# Reading an antibody interface with a DUF6291 protein

The target is a DUF6291 domain-containing protein from Eubacteriales.

Target sequence: MKNNAYNSFVFHGSYYERLQVFDRETRLRFYEAIIEFSLAGIEPDFEKDSEVYRVWLWIRNEVKENNKFGLLFR

Starting antibody Fv, with VH and VL each numbered sequentially: VH: QVQLQESGPGLVKPSQTLSLTCSFSGFSPTITDYEDGWIRQPSGKGLEWLAHIFANDPTVYNPSLKSRLTISKDTSKNQVSLKITSVTAADTAVYFCARAVDDDGYSVSWGQGTLVTVSS VL: DIQMTQSTSSLSASVGDRVTITCRASQSVGGLLNWYQQKPGKAVKLLIYWTSSLQSGVPSRFSGSGSGTDYTLTISSLQQEDFATYFCQQTLSFPDTFGQGTKLEIK

A model of the two together, with the target as the first chain:
Amino acid sequence: MKNNAYNSFVFHGSYYERLQVFDRETRLRFYEAIIEFSLAGIEPDFEKDSEVYRVWLWIRNEVKENNKFGLLFR
Amino acid sequence: QVQLQESGPGLVKPSQTLSLTCSFSGFSPTITDYEDGWIRQPSGKGLEWLAHIFANDPTVYNPSLKSRLTISKDTSKNQVSLKITSVTAADTAVYFCARAVDDDGYSVSWGQGTLVTVSS
Amino acid sequence: DIQMTQSTSSLSASVGDRVTITCRASQSVGGLLNWYQQKPGKAVKLLIYWTSSLQSGVPSRFSGSGSGTDYTLTISSLQQEDFATYFCQQTLSFPDTFGQGTKLEIK
Repeated sequence: MKNNAYNSFVFHGSYYERLQVFDRETRLRFYEAIIEFSLAGIEPDFEKDSEVYRVWLWIRNEVKENNKFGLLFR
Repeated sequence: QVQLQESGPGLVKPSQTLSLTCSFSGFSPTITDYEDGWIRQPSGKGLEWLAHIFANDPTVYNPSLKSRLTISKDTSKNQVSLKITSVTAADTAVYFCARAVDDDGYSVSWGQGTLVTVSS
Repeated sequence: DIQMTQSTSSLSASVGDRVTITCRASQSVGGLLNWYQQKPGKAVKLLIYWTSSLQSGVPSRFSGSGSGTDYTLTISSLQQEDFATYFCQQTLSFPDTFGQGTKLEIK
């Protein structure tokens, strides 16, 4: 993985709203996952048979779409 | 062009094991992120989710039925199977299989369903 | 288990009408809410996934909205082919659960 110190992405309010079904510790796992996925393409290690994974699928797809549009306008 | 096709016995006697098979076709051979599942609908009742199996093998069962259910797959035949042990009249339903794919977008496809009747 | 309730079991409308179908969850489902169309003898069809995302190949007259416990499916201009039963599904918490369905009858 190459880390680009000048990379940025927009953290959308929908990410925050989605995650409110989880406790603080779980939300922190998601915040790290969103950052690492957005900046480096790193997929988090969530168990596929978990609620966390199901929420990640939704967030991951939204992050991919939003980051694609962000790149186009920057 | 994707197709899911359920195959089942039609009629099963109480206390026996119900076996169902779902055959998949038309999906890209390069799909790696999918989950396959079984849902049933008793006559005049709502839909009830039974089980899922993921492409990488984890399984999840409806806890109300878990002790009686086994989901398995045969990747070489593009098939997923469900067994329900010790069936009663309450297991009479239309049984559907479904596949959810998360590969550059999300989609869910269902089969047309197969009726299974549990009767003496 | 999360109970999904569709308060209307049957609904009549005319071609061209705007139709709204509602679904309520017994607790928040975090937007992990799908809508399906079921016609007799045909495979169940996904319309809307994750609250508001339109499945490929589904007409744009279908839309979804909602949050928390309250969700809606809207058909902006009803067509004859839209006669069917519609149901919601939550996919947040195992076991997945479904609403009992709303049968849409076209006058």

Every structure and outcome here is a computed prediction rather than a laboratory measurement.

## The VH loops at target Lys48 and Leu57

The first step pairs VH p.Phe54Thr with VH p.Asp102Glu. In the starting design, our reference, VH Phe54 rests against target Lys48 and Asp49, while VH Asp102 touches target Leu57 and hydrogen-bonds to Asn61. Is the prediction a gain, a loss or no change?

A loss. The variant cannot be placed reliably on the target, so its contacts are unknown. Removing the aromatic ring may cost packing, but either replacement could be responsible.

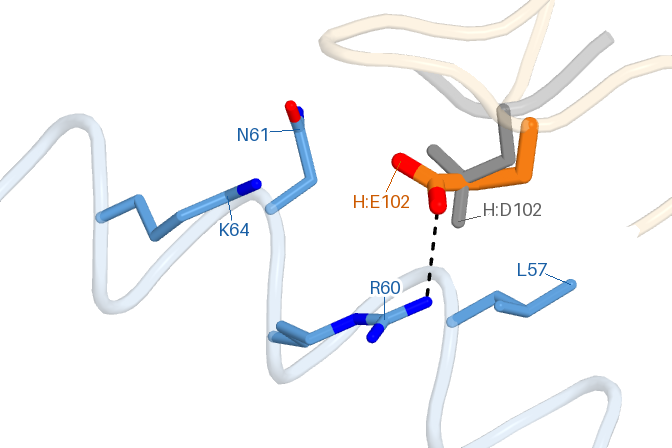
VH p.Asp102Glu beside target Leu57, Arg60, Asn61 and Lys64, with the old side chain gray, the new one orange and the target residues blue. These views use one predicted model apiece and draw its polar contacts as dashes; the text follows the consensus of the predictions, so the two can differ.

## CDR-L2 and the helix around target Trp58

VL Trp50 lies against target Leu57, Trp58 and Asn61. With VL p.Trp50Met, is predicted binding better than, worse than or the same as the reference?

Worse. No dependable bound structure emerges. Methionine is hydrophobic, but its flexible chain probably cannot cover this helical surface as a broad, rigid indole does.

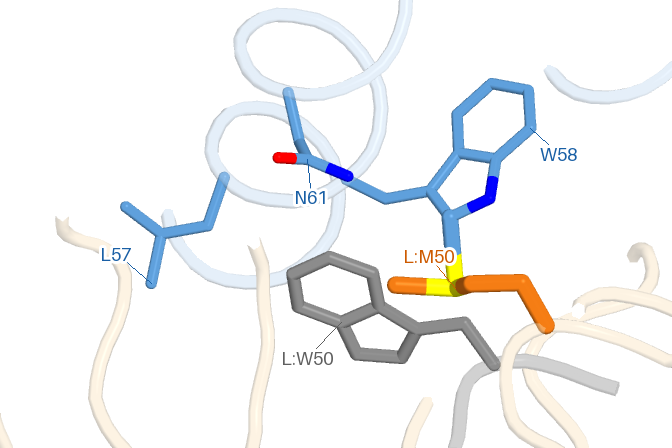
VL p.Trp50Met with target Leu57, Trp58 and Asn61.

VL p.Trp50Thr puts a small, polar side chain where the tryptophan meets target Leu57, Trp58 and Asn61. Is the modelled binding weaker or stronger?

Weaker. The binding geometry is again uncertain. Together, the two replacements suggest that this patch favors a large aromatic face.

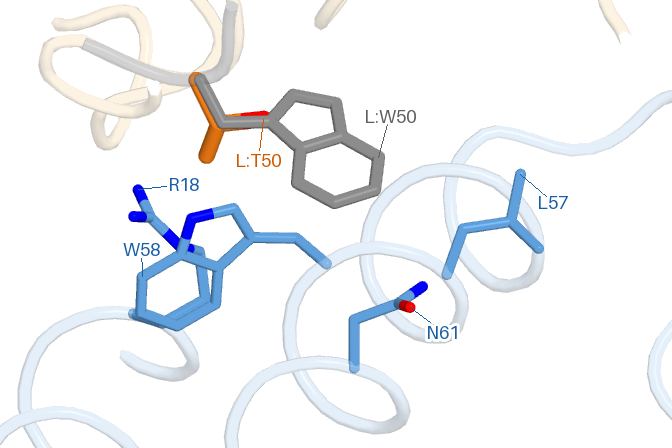
VL p.Trp50Thr, overlaid on the reference pose, with target Arg18, Leu57, Trp58 and Asn61.

## CDR-H3 and CDR-L3

This step combines VH p.Gly105His and VL p.Phe94Thr. VH Gly105 only grazes target Asn61, whereas VL Phe94 sits against target Asp49 and Arg54. For predicted binding, is this an improvement or a regression?

A regression. There is no trustworthy pose to inspect. Histidine might crowd the VH loop, or threonine might leave a gap where the ring was, and the pair cannot separate these possibilities.

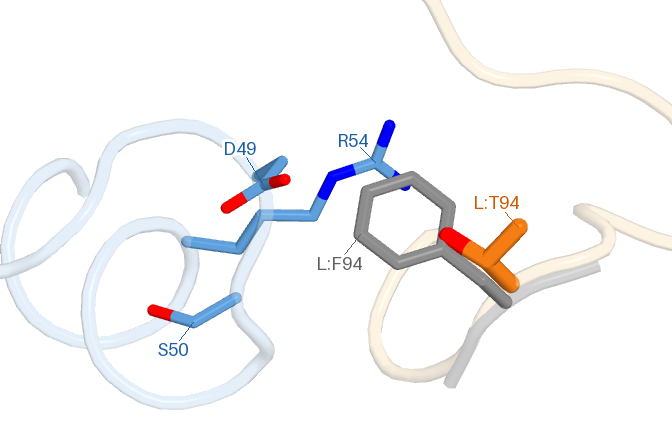
VL p.Phe94Thr with target Asp49, Ser50 and Arg54.

## CDR-H2 and CDR-H3

VH p.Pro58Gln changes a CDR-H2 proline that makes no consistent contact with the target. Is the binder expected to attach better than before?

Yes, far better, and this variant becomes the reference. VH Gln58 settles against target Lys48. VH Asp33 switches its salt bridge from target Lys48 to Arg60, VH Asp103 gains a backbone hydrogen bond with target Lys64, and VH Phe54 leaves target Asp49. Such scattered changes suggest that releasing the proline's backbone constraint helps the whole interface reseat.

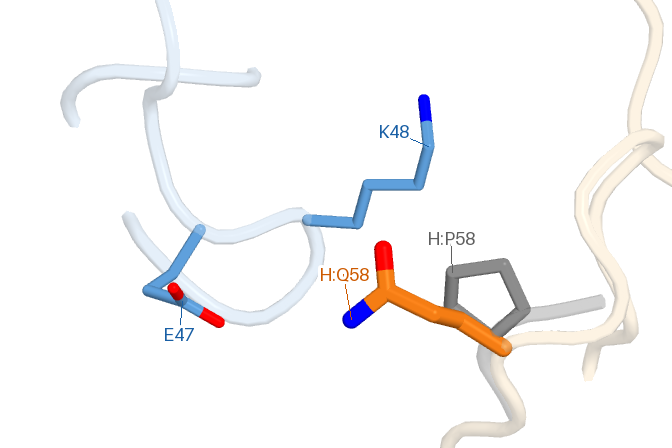
VH p.Pro58Gln near target Glu47 and Lys48, with the earlier binder overlaid on the new pose.

VH Asp102 now forms a salt bridge with target Arg60 and a hydrogen bond with Asn61. Does VH p.Asp102Phe bring a predicted gain, a loss or no change?

A gain, and the replacement is carried forward. VH Phe102 covers target Leu57 and makes a backbone hydrogen bond with Arg60. VH Asp33 regains its bridge to target Lys48 and hydrogen-bonds to Tyr53, although VH Asp104 approaches the like charge of target Glu65. Burying the leucine under a ring plausibly outweighs the polar contacts given up.

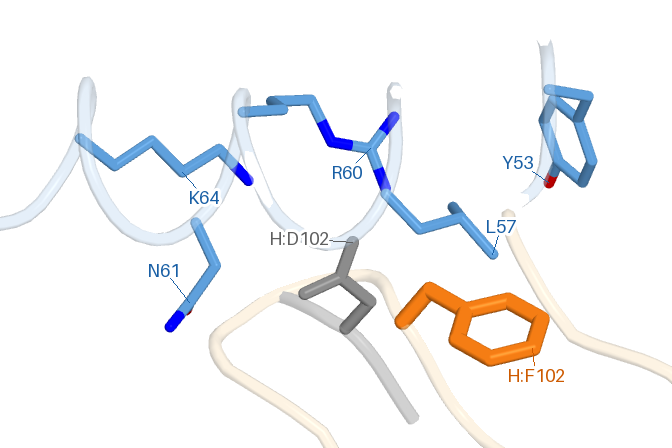
VH p.Asp102Phe with target Tyr53, Leu57, Arg60, Asn61 and Lys64.

Next come VH p.Gly105Thr and VL p.Ser53Asn. VH Gly105 now has a backbone hydrogen bond with target Asn61, while VL Ser53 has no stable target partner. Is computed binding better, worse or the same?

Worse. Neither new residue holds a contact with the target, so the hydrogen bond is gone. Glycine may permit a loop shape that larger residues resist, which would also fit the histidine variant, but both steps include a second replacement.

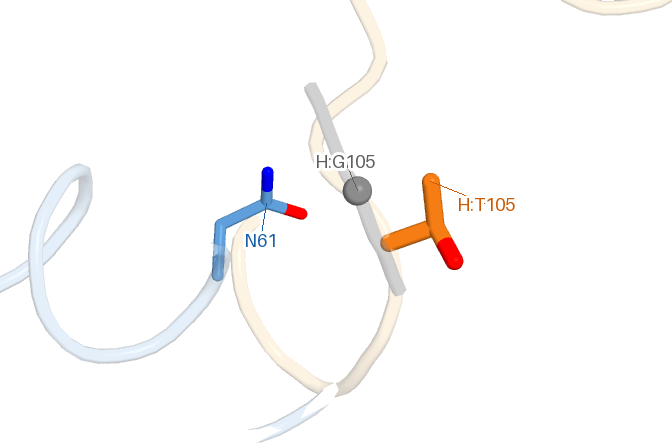
VH p.Gly105Thr with target Asn61.

## Around target Lys48 and Val21

VH p.Phe54Asp puts a negative charge in place of the ring that leans on target Lys48. Is predicted binding weaker or stronger?

Much weaker. VH Asp54 scarcely reaches the lysine, and VH Asn56 loses its contact with it too. Opposite charges help most when geometry lets them meet, and this position seems better suited to covering the lysine's hydrocarbon stem.

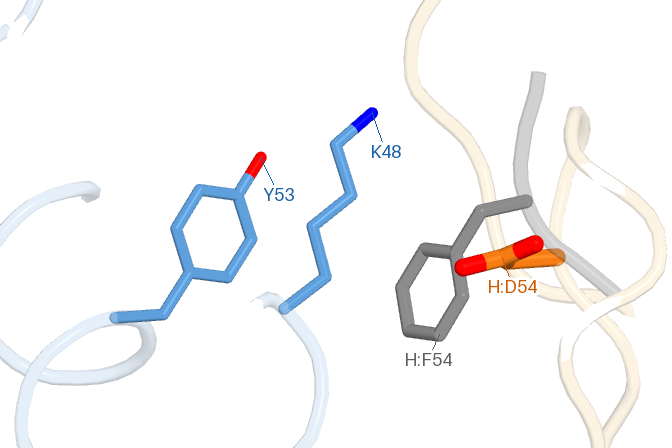
VH p.Phe54Asp with target Lys48 and Tyr53.

VH p.Phe54Gln exchanges that same ring on target Lys48 for a neutral amide. Does the model show an improvement or a regression?

A regression, though milder than with aspartate. VH Gln54 touches target Lys48 and hydrogen-bonds to its backbone, but VH Asn56 again loses contact. The extra bond apparently cannot repay the loss of aromatic surface.

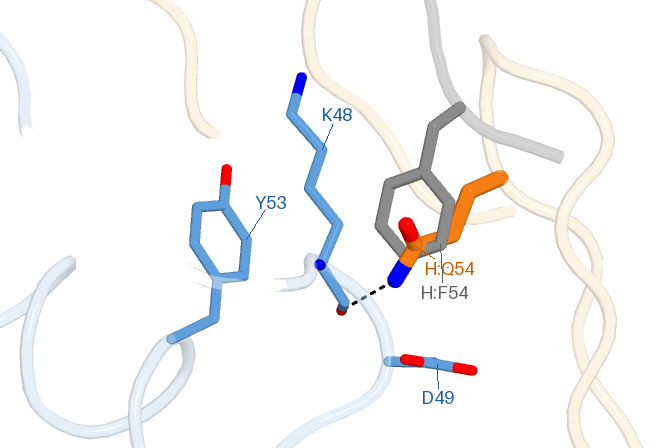
VH p.Phe54Gln with target Lys48, Asp49 and Tyr53.

VH p.Asn56Asp arrives together with VL p.Gly30Leu. VH Asn56 rests on target Lys48, and VL Gly30 just brushes target Trp58. Is the binder predicted to attach better than before?

Yes, it is, and both replacements join the reference. VH Asp56 forms a salt bridge with target Lys48, and VL Leu30 meets target Val21. VH Phe54 adds contact with target Tyr53, and VH Gln58 with target Lys48. Meanwhile, VH Asp33 loses its bonds to target Lys48 and Tyr53 and nears the negative target Glu43. The new charge pair and hydrophobic contact could both help, but neither is tested alone.

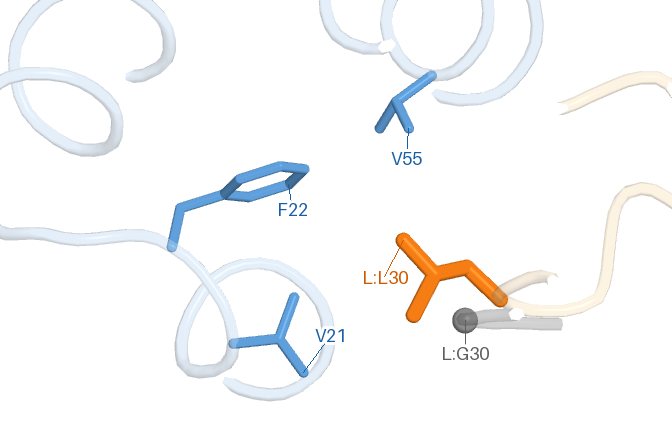
VL p.Gly30Leu with target Val21, Phe22 and Val55.

## CDR-L3 at target Glu51

VL Ser93 touches target Glu51 and hydrogen-bonds to it. Is there a computed gain, a loss or no change from VL p.Ser93Lys?

Essentially no change, so serine stays. VL Lys93 only skims the glutamate, and VL Phe94 loses its packing against target Asp49 and Arg54. No salt bridge forms, which may be why the complementary charge earns nothing.

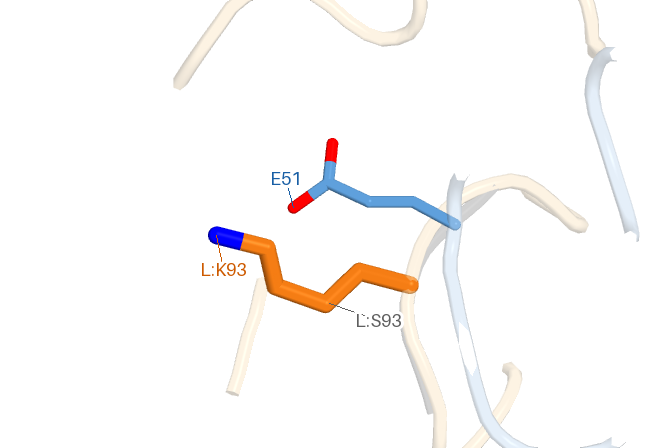
VL p.Ser93Lys with target Glu51.

The following step pairs VL p.Ser93Lys, again replacing the serine bonded to target Glu51, with VH p.Thr30Ser, at a position lacking a lasting target contact. Is predicted binding better, worse or the same?

About the same, and neither is kept. VH Ser30 remains uninvolved, while VL Lys93 lies against target Glu51 without the serine's hydrogen bond. That bond appears dispensable.

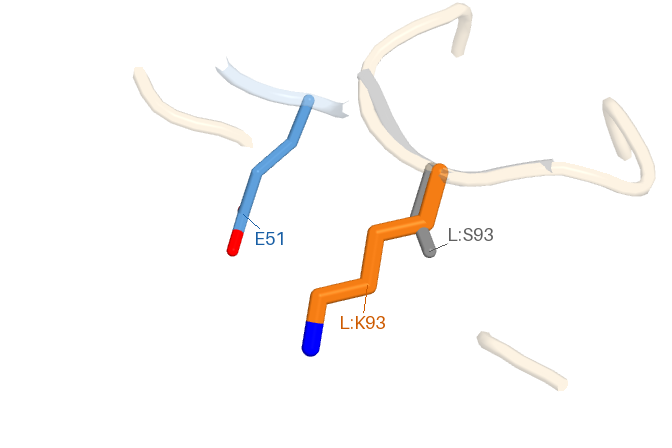
VL p.Ser93Lys in the paired variant, with target Glu51.

## The surface from target Lys48 to Arg60

VH Phe54 now contacts both target Lys48 and Tyr53, and VH p.Phe54Tyr adds a hydroxyl to its ring. Is modelled binding weaker or stronger?

Neither, so the reference stands. VH Tyr54 keeps both contacts and hydrogen-bonds to the backbone of target Lys48, while VH Glu35 loses its salt bridge with target Arg54. Set beside aspartate and glutamine, this suggests that the ring is the feature that matters.

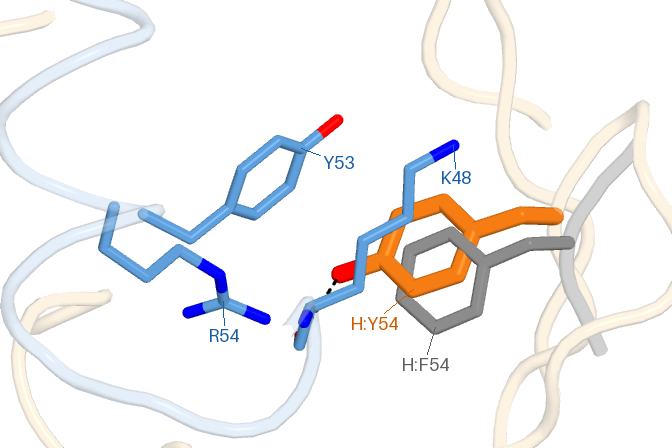
VH p.Phe54Tyr with target Lys48, Tyr53 and Arg54.

VL p.Phe94Trp enlarges the aromatic side chain lying against target Asp49 and Arg54. Is that a predicted improvement or a regression?

Neither; it performs on par and is not retained. VL Trp94 makes only glancing contact with those residues, and the bridge from VH Glu35 to target Arg54 disappears. These thinner contacts do not explain the level outcome.

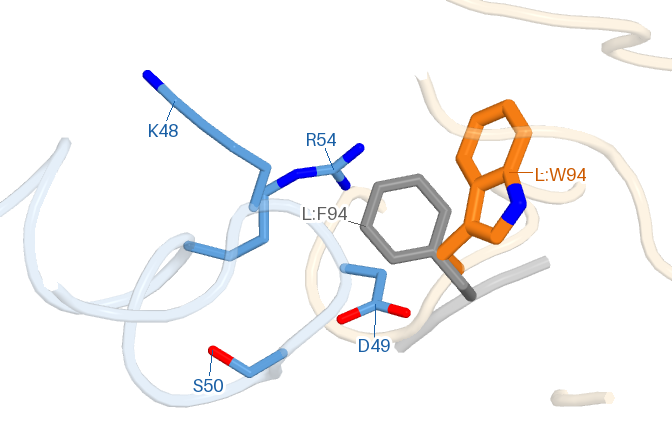
VL p.Phe94Trp with target Lys48, Asp49, Ser50 and Arg54.

VH p.Asp56Phe substitutes a ring for the carboxylate paired with target Lys48. Is the binder expected to attach better afterwards?

No, it is expected to attach less well. VH Phe56 finds no stable partner, and VH Phe54 loses target Tyr53. The missing salt bridge is the likely cost. One lysine thus seems to favor a ring at VH position 54 and a charge at VH position 56.

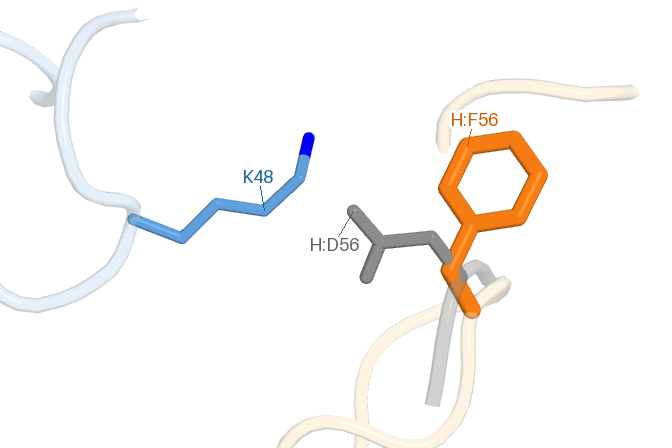
VH p.Asp56Phe with target Lys48.

Now take VH p.Asp33Tyr with VH p.Val60Ile. VH Asp33 bridges to target Arg60 but sits near the like-charged target Glu43, and VH Val60 touches target Asp49. Is the prediction a gain, a loss or no change?

No appreciable change, and neither is adopted. VH Tyr33 lies against target Arg60, VH Ile60 reaches target Lys48 and Asp49, and VH Asp104 gains a salt bridge with target Lys64. However, VH Glu35 loses target Arg54, VH Gln58 loses target Lys48, and VL Phe94 loses target Asp49. These gains and losses may simply cancel.

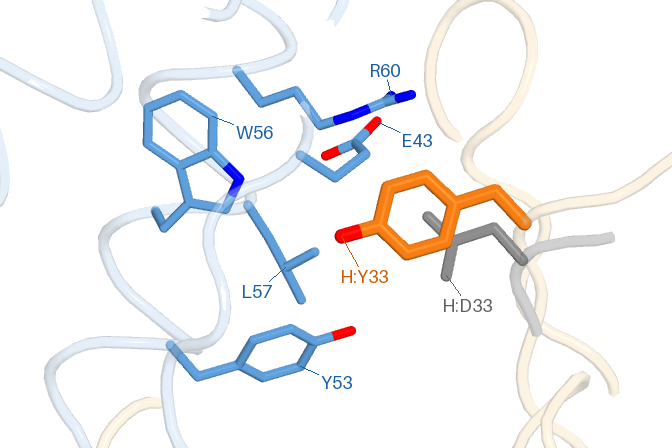
VH p.Asp33Tyr with target Glu43, Tyr53, Trp56, Leu57 and Arg60.

VL p.Ser93Asn places an amide where serine touches and hydrogen-bonds to target Glu51. Is computed binding better, worse or the same?

About the same, leaving serine in place. VL Asn93 preserves the hydrogen bond but not the packing. Along with the lysine variants, this points to a tolerant position.

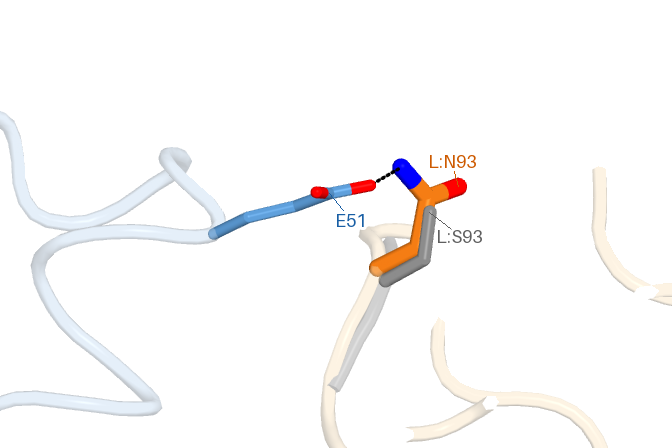
VL p.Ser93Asn with target Glu51.

VH p.Val60Thr swaps the valine against target Asp49 for a more polar residue. Is predicted binding weaker or stronger?

Neither, and valine remains. VH Thr60 keeps the contact, probably because it shares valine's branched shape. VL Phe94 loses its packing against target Asp49 and Arg54, again without an evident penalty.

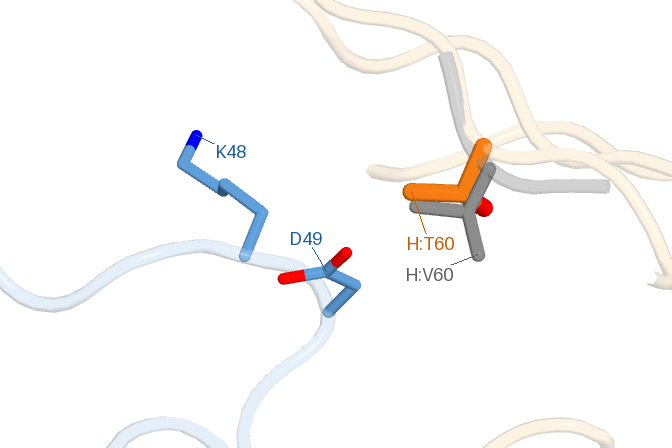
VH p.Val60Thr with target Lys48 and Asp49.

## The whole interface

The best design of the series carries VH p.Asn56Asp, VH p.Pro58Gln, VH p.Asp102Phe and VL p.Gly30Leu. It is predicted to bind far better than the start, and its interface is modelled with confidence.

Final sequence: VH: QVQLQESGPGLVKPSQTLSLTCSFSGFSPTITDYEDGWIRQPSGKGLEWLAHIFADDQTVYNPSLKSRLTISKDTSKNQVSLKITSVTAADTAVYFCARAVFDDGYSVSWGQGTLVTVSS VL: DIQMTQSTSSLSASVGDRVTITCRASQSVLGLLNWYQQKPGKAVKLLIYWTSSLQSGVPSRFSGSGSGTDYTLTISSLQQEDFATYFCQQTLSFPDTFGQGTKLEIK

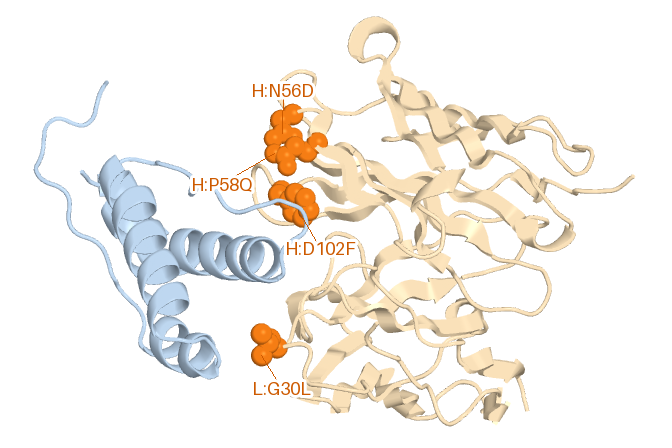
The final complex, with the target pale blue, the binder pale orange and side chains that differ from the start as orange spheres.

On the target's helical face, the predictions favor broad aromatic cover: VL Trp50 over target Leu57, Trp58 and Asn61, and VH Phe102 against the same leucine. VL Leu30 on target Val21 may add to this. Around target Lys48 they favor phenylalanine or tyrosine at VH 54, aspartate at VH 56 and glutamine rather than proline at VH 58.

Target Arg54 is held by salt bridges from VH Glu35 and VL Asp96, a backbone hydrogen bond with VL Thr91 and packing from VL Leu32, though no step replaces these residues. VL 93 and VH 60 tolerate the alternatives tried, and VL 94 accepts phenylalanine or tryptophan.

The predictions argue against smaller, nonaromatic residues at VL 50 or VH 54, especially aspartate at the latter, and against phenylalanine at VH 56. More tentatively, since the evidence comes from paired replacements, they favor keeping glycine at VH 105 and a ring at VL 94.